# Changing a minibinder against a putative restriction endonuclease domain-containing protein from Pseudonocardia

Target sequence: MSPSPGSPHRKLSFRLCYLFERARPDDLDVFEAVNVRLGPDRILIPDLAVVDAGPGIDPDAVVWEARHVRLVVGINTAIDRANRQSTADQVKPALYAAAGIGHLLRIDLTAAGPDATGYALRDGRWVETARARPGEELVLDAPVPLTTNLAALLAARRLPG

Starting binder sequence: SILYQQFMRFVRGVEDGEISPEDAEELFERLMKKFKIPPDNPIYKALKKILEKVLEKLKEREQ

This is the structural model for those sequences.
Amino acid sequence: MSPSPGSPHRKLSFRLCYLFERARPDDLDVFEAVNVRLGPDRILIPDLAVVDAGPGIDPDAVVWEARHVRLVVGINTAIDRANRQSTADQVKPALYAAAGIGHLLRIDLTAAGPDATGYALRDGRWVETARARPGEELVLDAPVPLTTNLAALLAARRLPG
Amino acid sequence: SILYQQFMRFVRGVEDGEISPEDAEELFERLMKKFKIPPDNPIYKALKKILEKVLEKLKEREQ
């Protein structure tokens, strides 16, 4: 009896969220696919967001204000990039920067495996702070220190202990 | 609500095989802790029943 194959995007999103949850300090939380308000008429939904841990999670809340978001993670498939019509992949990082979000992690799911680049916002610009080509270990420092091999994380049968 | 959205994403991940049944029980407990929902809370019991039904359906499909 074979297990059903899952979406690599969803599997990686969930497992990476789990790693962030294990690694986070008490003053931060992590969520999958939450609404982030970047401006009066602008809401984006990153694959993951690391946010300030508030005075308790409001069960009726539907959006996080950008000032409380410390990291956004975007996971893109080759199909997602091929189907986009314009510079949407370049516009989202600029919108996050304009809203003052301090960290960005971009992961591209390629035929060779997950390809990741981490950025910190410095003087209004994204500065690369981490890089993991397919098969390489990803090492993040802030806002949550995390070391993981994304290809191994995606390939594993179980969550890491 | 964020709780409902997160729970439904979790359940979908279990249904689609992205989260193994072996991991699902631990992850449910972690989710309940994140929202500070103890086992004697009616919300916990209701969500746990939903998870149990999903896991039982997956077991039946694999047979």

All structures and effects of sequence changes described here come from computer prediction, not from measurement.

## 1. S20→G + F35→E

Q: Binder loop residue S20 has no lasting target contact, while F35, in the second helix, rests on target F31 and I57. What does S20→G + F35→E do?

A: The pair is predicted to weaken binding, so the starting sequence remains the working design. The mutant cannot be placed reliably on the target. A charged glutamate probably suits that hydrophobic patch poorly, though glycine may also loosen the loop.

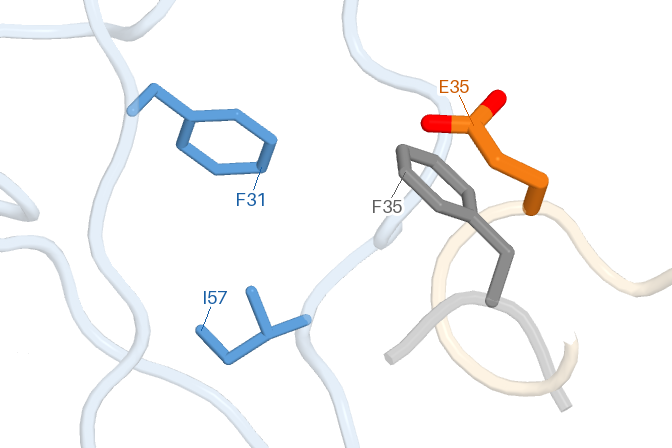
F35→E beside target F31 and I57, with the old side chain gray, the new one orange and target residues blue. These views use one predicted model apiece and draw its polar contacts as dashes; the description keeps to bonds found in a majority of the models.

## 2. I2→L

Q: In the binder's first helix, I2 touches target F31, A61 and W64 and forms a backbone hydrogen bond with A61. How does I2→L compare?

A: Predicted binding is essentially unchanged, and the working design keeps I2. Leucine still touches target F31, and its backbone bonds to P59 instead. Either hydrophobic shape seems acceptable here.

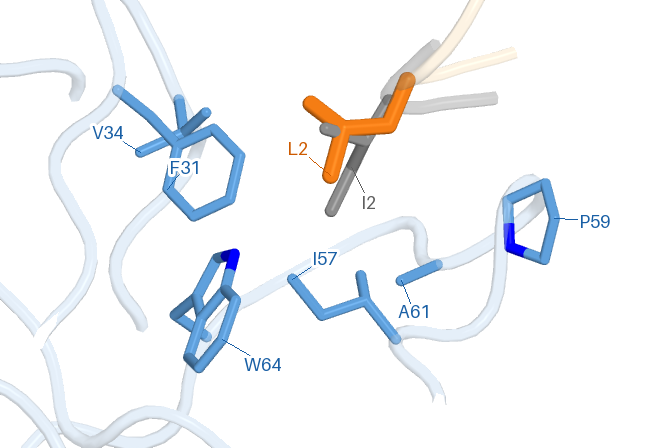
I2→L near target F31, P59, A61 and W64.

## 3. E18→R + E22→D

Q: Binder loop residue E18 grazes target G6, R10 and K11, and E22, in the second helix, grazes R158. What follows from E18→R + E22→D?

A: Together they are predicted to impair binding and are dropped. No dependable binding arrangement emerges. Arginine may be repelled by target R10 and K11, but its effect cannot be separated from the shortening at binder position 22.

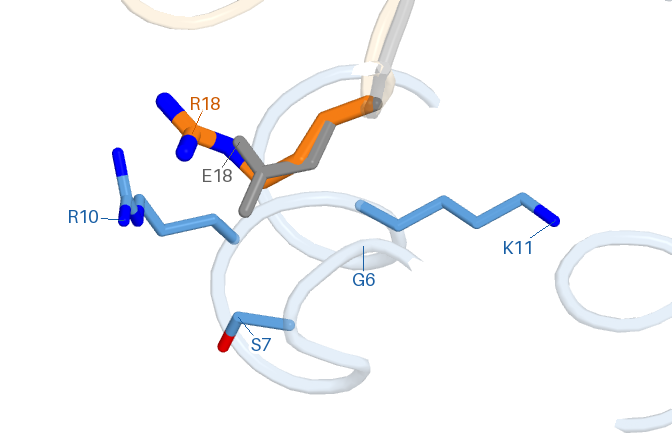
E18→R, laid onto the earlier design's pose, near target G6, S7, R10 and K11.

## 4. R9→F

Q: Binder R9, in the first helix, lies against target E32 and forms a salt bridge with it. What is the effect of R9→F?

A: This change is predicted to strengthen binding greatly, and the mutant becomes the working design. F9 lies against target E32 and A33, while binder I2 and K36 now reach target V63 and P55, respectively. Covering this surface with a flat ring is probably worth more than the salt bridge.

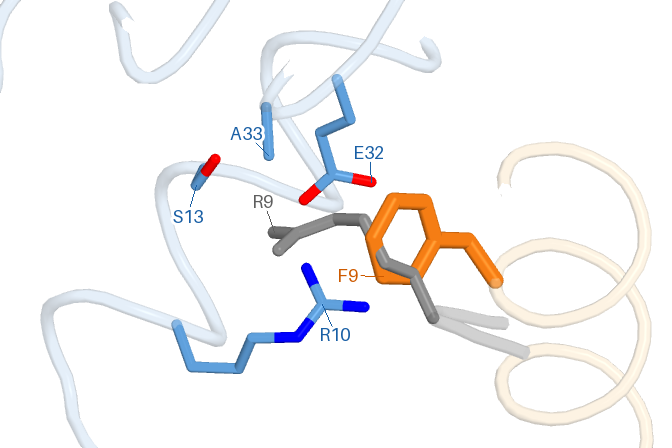
R9→F near target R10, S13, E32 and A33.

## 5. F9→L + R30→K

Q: Binder F9 touches target E32 and A33. R30, in the second helix, meets target E21 through packing, a salt bridge and a hydrogen bond to its backbone, but sits near the like-charged R22 and R24. How does F9→L + R30→K fare?

A: The mutant is predicted to weaken binding sharply and is set aside. Its position on the target is uncertain. Leucine offers less flat surface than phenylalanine, and lysine fewer hydrogen-bonding options than arginine, so either change could be responsible.

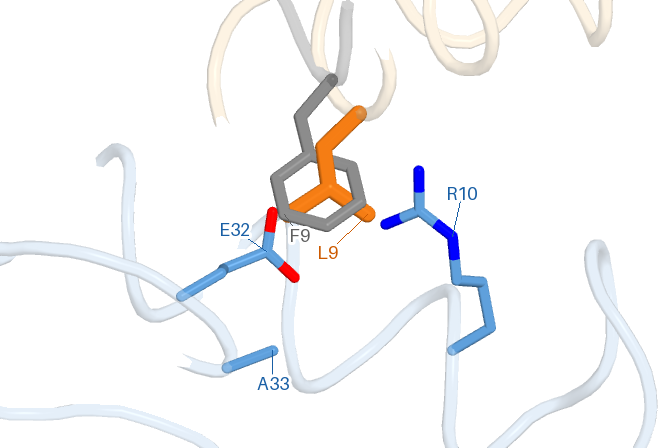
F9→L near target R10, E32 and A33.

## 6. K59→E

Q: K59, in the binder's third helix, makes no regular contact with the target. What does the charge reversal K59→E do?

A: It is predicted to impair binding, so K59 stays. Glutamate makes no regular contact either, and distant binder I2 loses touch with target V63. The contacts offer no clear explanation.

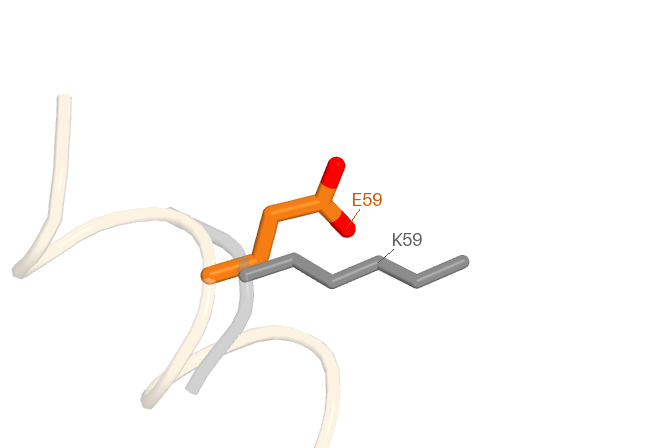
K59→E, with no target residue close enough to be drawn.

## 7. K34→Y

Q: Binder K34, in the second helix, forms a salt bridge with target E21, lies against D29 and F31, and hydrogen-bonds to the backbones of V30 and I57. Target R24, of like charge, is nearby. What happens with K34→Y?

A: Tyrosine is predicted to weaken binding severely, and the working design keeps K34. The mutant has no trustworthy placement. A bulky, uncharged ring probably cannot replace a slender chain whose positive tip serves both an acid and a backbone oxygen.

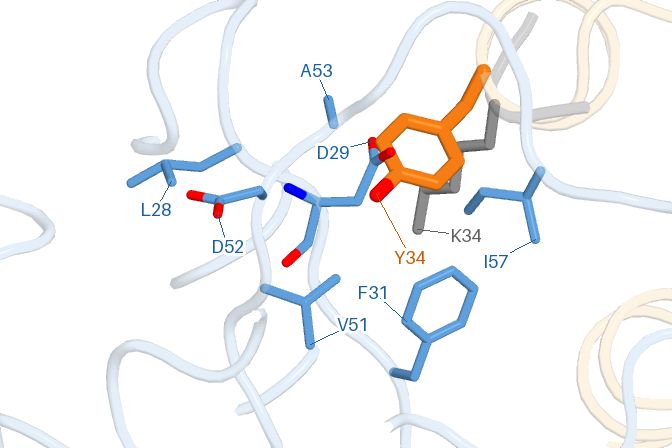
K34→Y, laid onto the earlier design's pose, near target D29, F31 and I57.

## 8. Q6→G

Q: In the binder's first helix, Q6 rests on target F31 and hydrogen-bonds to the backbone of E32. What comes of Q6→G?

A: Removing the side chain is predicted to impair binding greatly, so Q6 is retained. How the mutant would sit is unclear. Glycine cannot supply glutamine's side-chain contacts and may also destabilize the helix.

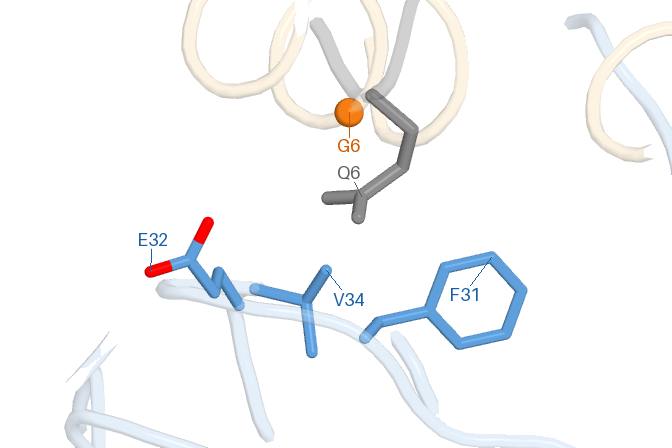
Q6→G near target F31, E32 and V34.

## 9. E18→M

Q: In the working design, binder E18 now touches target F14 and forms a salt bridge with R15. How does E18→M do?

A: The change is predicted to weaken binding considerably and is discarded. No reliable complex emerges. Methionine could in principle lie against target F14, but it lacks the negative charge that seems to suit this basic stretch of target helix.

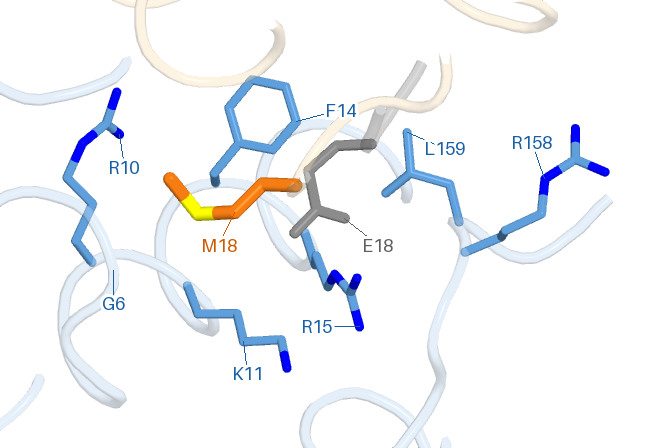
E18→M near target R10, K11, F14 and R15.

## 10. D23→Q

Q: Binder D23, in the second helix, hydrogen-bonds to target Y18 and forms a salt bridge with R22. What does D23→Q bring?

A: Glutamine is predicted to improve binding and enters the working design. It only brushes target Y18 and the tail residues L159, P160 and G161. However, binder E18 gains a backbone hydrogen bond with target L159, and binder I19 settles against that leucine. Binder F9 trades target A33 for C17, and binder I2 leaves target V63. The longer, neutral side chain may help the target's tail lie against the binder.

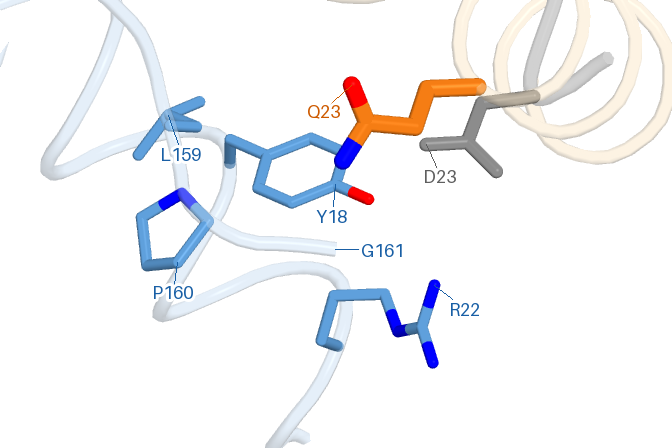
D23→Q near target Y18, R22, L159, P160 and G161.

## 11. I2→L + E26→D

Q: Binder I2 now touches target F31, A61 and V62, with a backbone hydrogen bond to A61. E26, in the second helix, only skims target R22. What is the result of I2→L + E26→D?

A: The combination is predicted to strengthen binding, and both changes are carried forward. L2 again touches target F31 and bonds to the backbone of P59, while the shorter D26 hydrogen-bonds to target Y18. Binder R30 comes to rest on target R22, and binder E62 gains a salt bridge with target R158. Since I2→L alone made little difference, D26 is the likelier contributor, although that test used an earlier design.

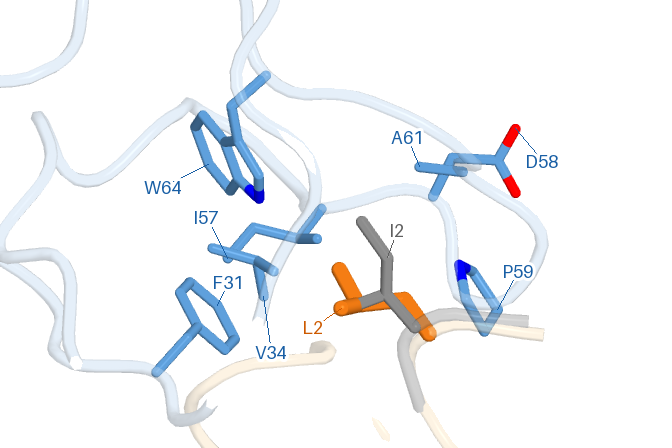
I2→L near target F31, I57, P59 and A61.

## 12. E62→A

Q: E62, in the binder's third helix, has that salt bridge with target R158. What does E62→A do?

A: Predicted binding stays about the same, and the working design keeps E62. Alanine has no persistent target contact, and binder K36 leaves target G56. The salt bridge appears dispensable, perhaps because charges near a flexible tail are well served by water.

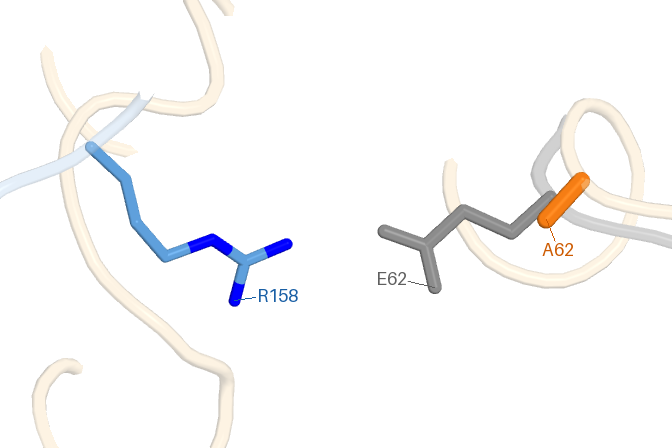
E62→A beside target R158.

## 13. L27→I + F35→L

Q: On the binder's second helix, L27 touches target F14 and Y18, and F35 covers F31, I57, D58 and P59. How does L27→I + F35→L turn out?

A: The pair is predicted to impair binding substantially and is not kept. I27 touches only target Y18, and L35 only F31. Binder Q23 gives up packing on target Y18 and bonds to the backbone of L159, while binder E62 loses its salt bridge. Reduced hydrophobic coverage is the likely cause, though neither change can be singled out.

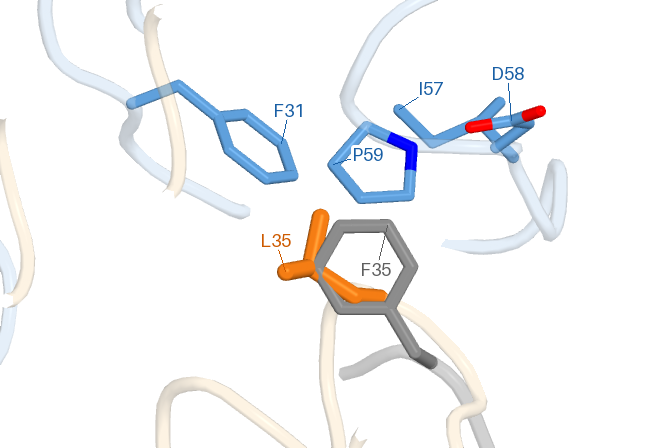
F35→L near target F31, I57, D58 and P59.

## 14. E18→I

Q: Binder E18 touches target F14, forms a salt bridge with R15 and has a backbone hydrogen bond with L159. What happens with E18→I?

A: Isoleucine is predicted to weaken binding, so E18 remains. The new residue lies against target K11, F14 and R15, with backbone hydrogen bonds to R15 and L159, and binder Q23 also engages L159. The extra contact apparently cannot make up for the lost negative charge, in keeping with the methionine and arginine mutants.

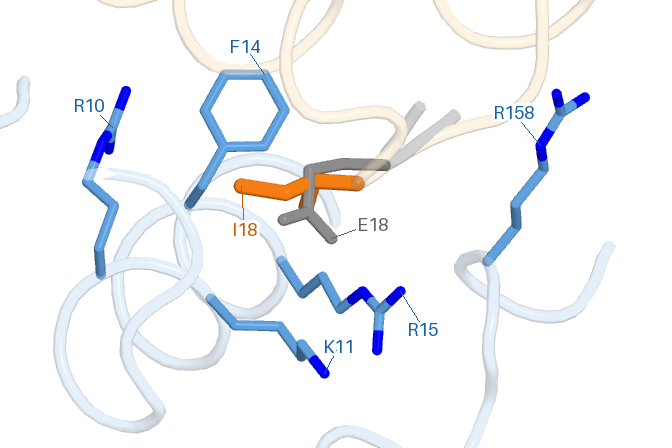
E18→I near target R10, K11, F14 and R15.

## 15. Q23→D

Q: Binder Q23 now rests on target Y18 and makes a backbone hydrogen bond to it. What does the reversion Q23→D do?

A: Going back is predicted to impair binding greatly, and Q23 stays. Aspartate still hydrogen-bonds to target Y18 but no longer rests on it. Binder R30 also leaves target R22, and binder E62 loses its salt bridge. Glutamine's length probably helps, and aspartate may be less welcome now that the binder has D26 a helical turn away.

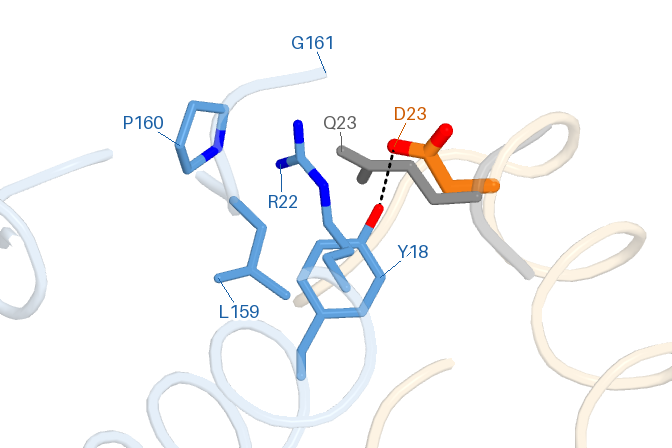
Q23→D near target Y18, R22 and L159.

## 16. L27→F

Q: Binder L27 lies against target F14 and Y18. How does L27→F compare?

A: Phenylalanine is predicted to improve binding and joins the working design. It keeps both aromatic partners and also reaches target E21. Binder E18 gains a salt bridge with target K11, although binder R30 loses its bridge with target E21 and binder K36 leaves target G56. The larger ring probably fills the space along the target helix more fully.

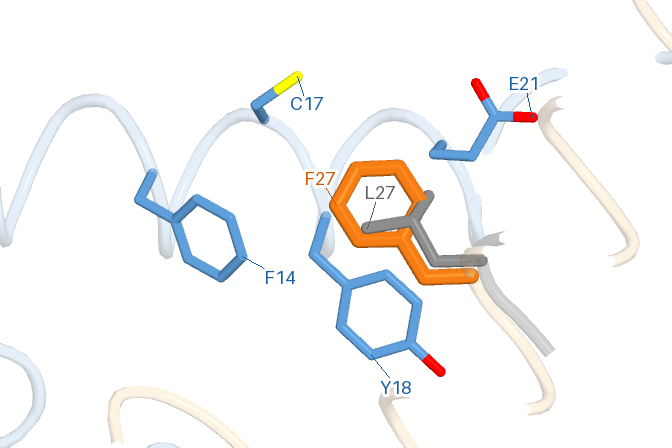
L27→F near target F14, C17, Y18 and E21.

## What the predictions favor

The best design overall carries I2→L + R9→F + D23→Q + E26→D + L27→F. It has a confidently modelled interface and is predicted to bind far more strongly than the starting design.

Final binder sequence: SLLYQQFMFFVRGVEDGEISPEQAEDFFERLMKKFKIPPDNPIYKALKKILEKVLEKLKEREQ

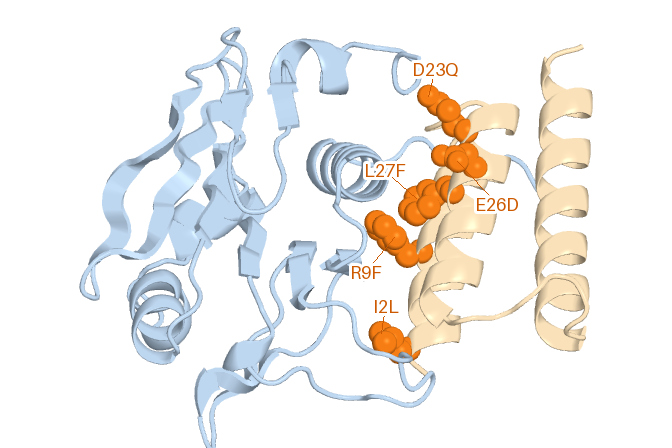
The whole final complex, with the target pale blue, the binder pale orange and side chains that differ from the start as orange spheres.

The predictions favor aromatic coverage of the target helix, with binder F9 against target F14, C17 and nearby E32, and binder F27 against F14, Y18 and E21. Around target F31 and I57 they favor keeping binder F35, although its replacements were tested only alongside other changes. Binder position 2 accepts leucine or isoleucine.

Particular polar side chains complete the interface. Binder Q6 and K34 hydrogen-bond to the target's backbone around F31, and K34 also pairs with target E21. Binder position 18 favors glutamate facing target K11 and R15. Beside target Y18, the preference is for glutamine at binder position 23 and probably aspartate at 26.

The predictions argue against glycine at binder position 6, losing the acid at 18, aspartate at 23, tyrosine at 34 and, for unclear reasons, glutamate at 59. They also suggest judging salt bridges individually: those of binder E18 and K34 appear worth protecting, while those of R9, D23 and E62 can be given up.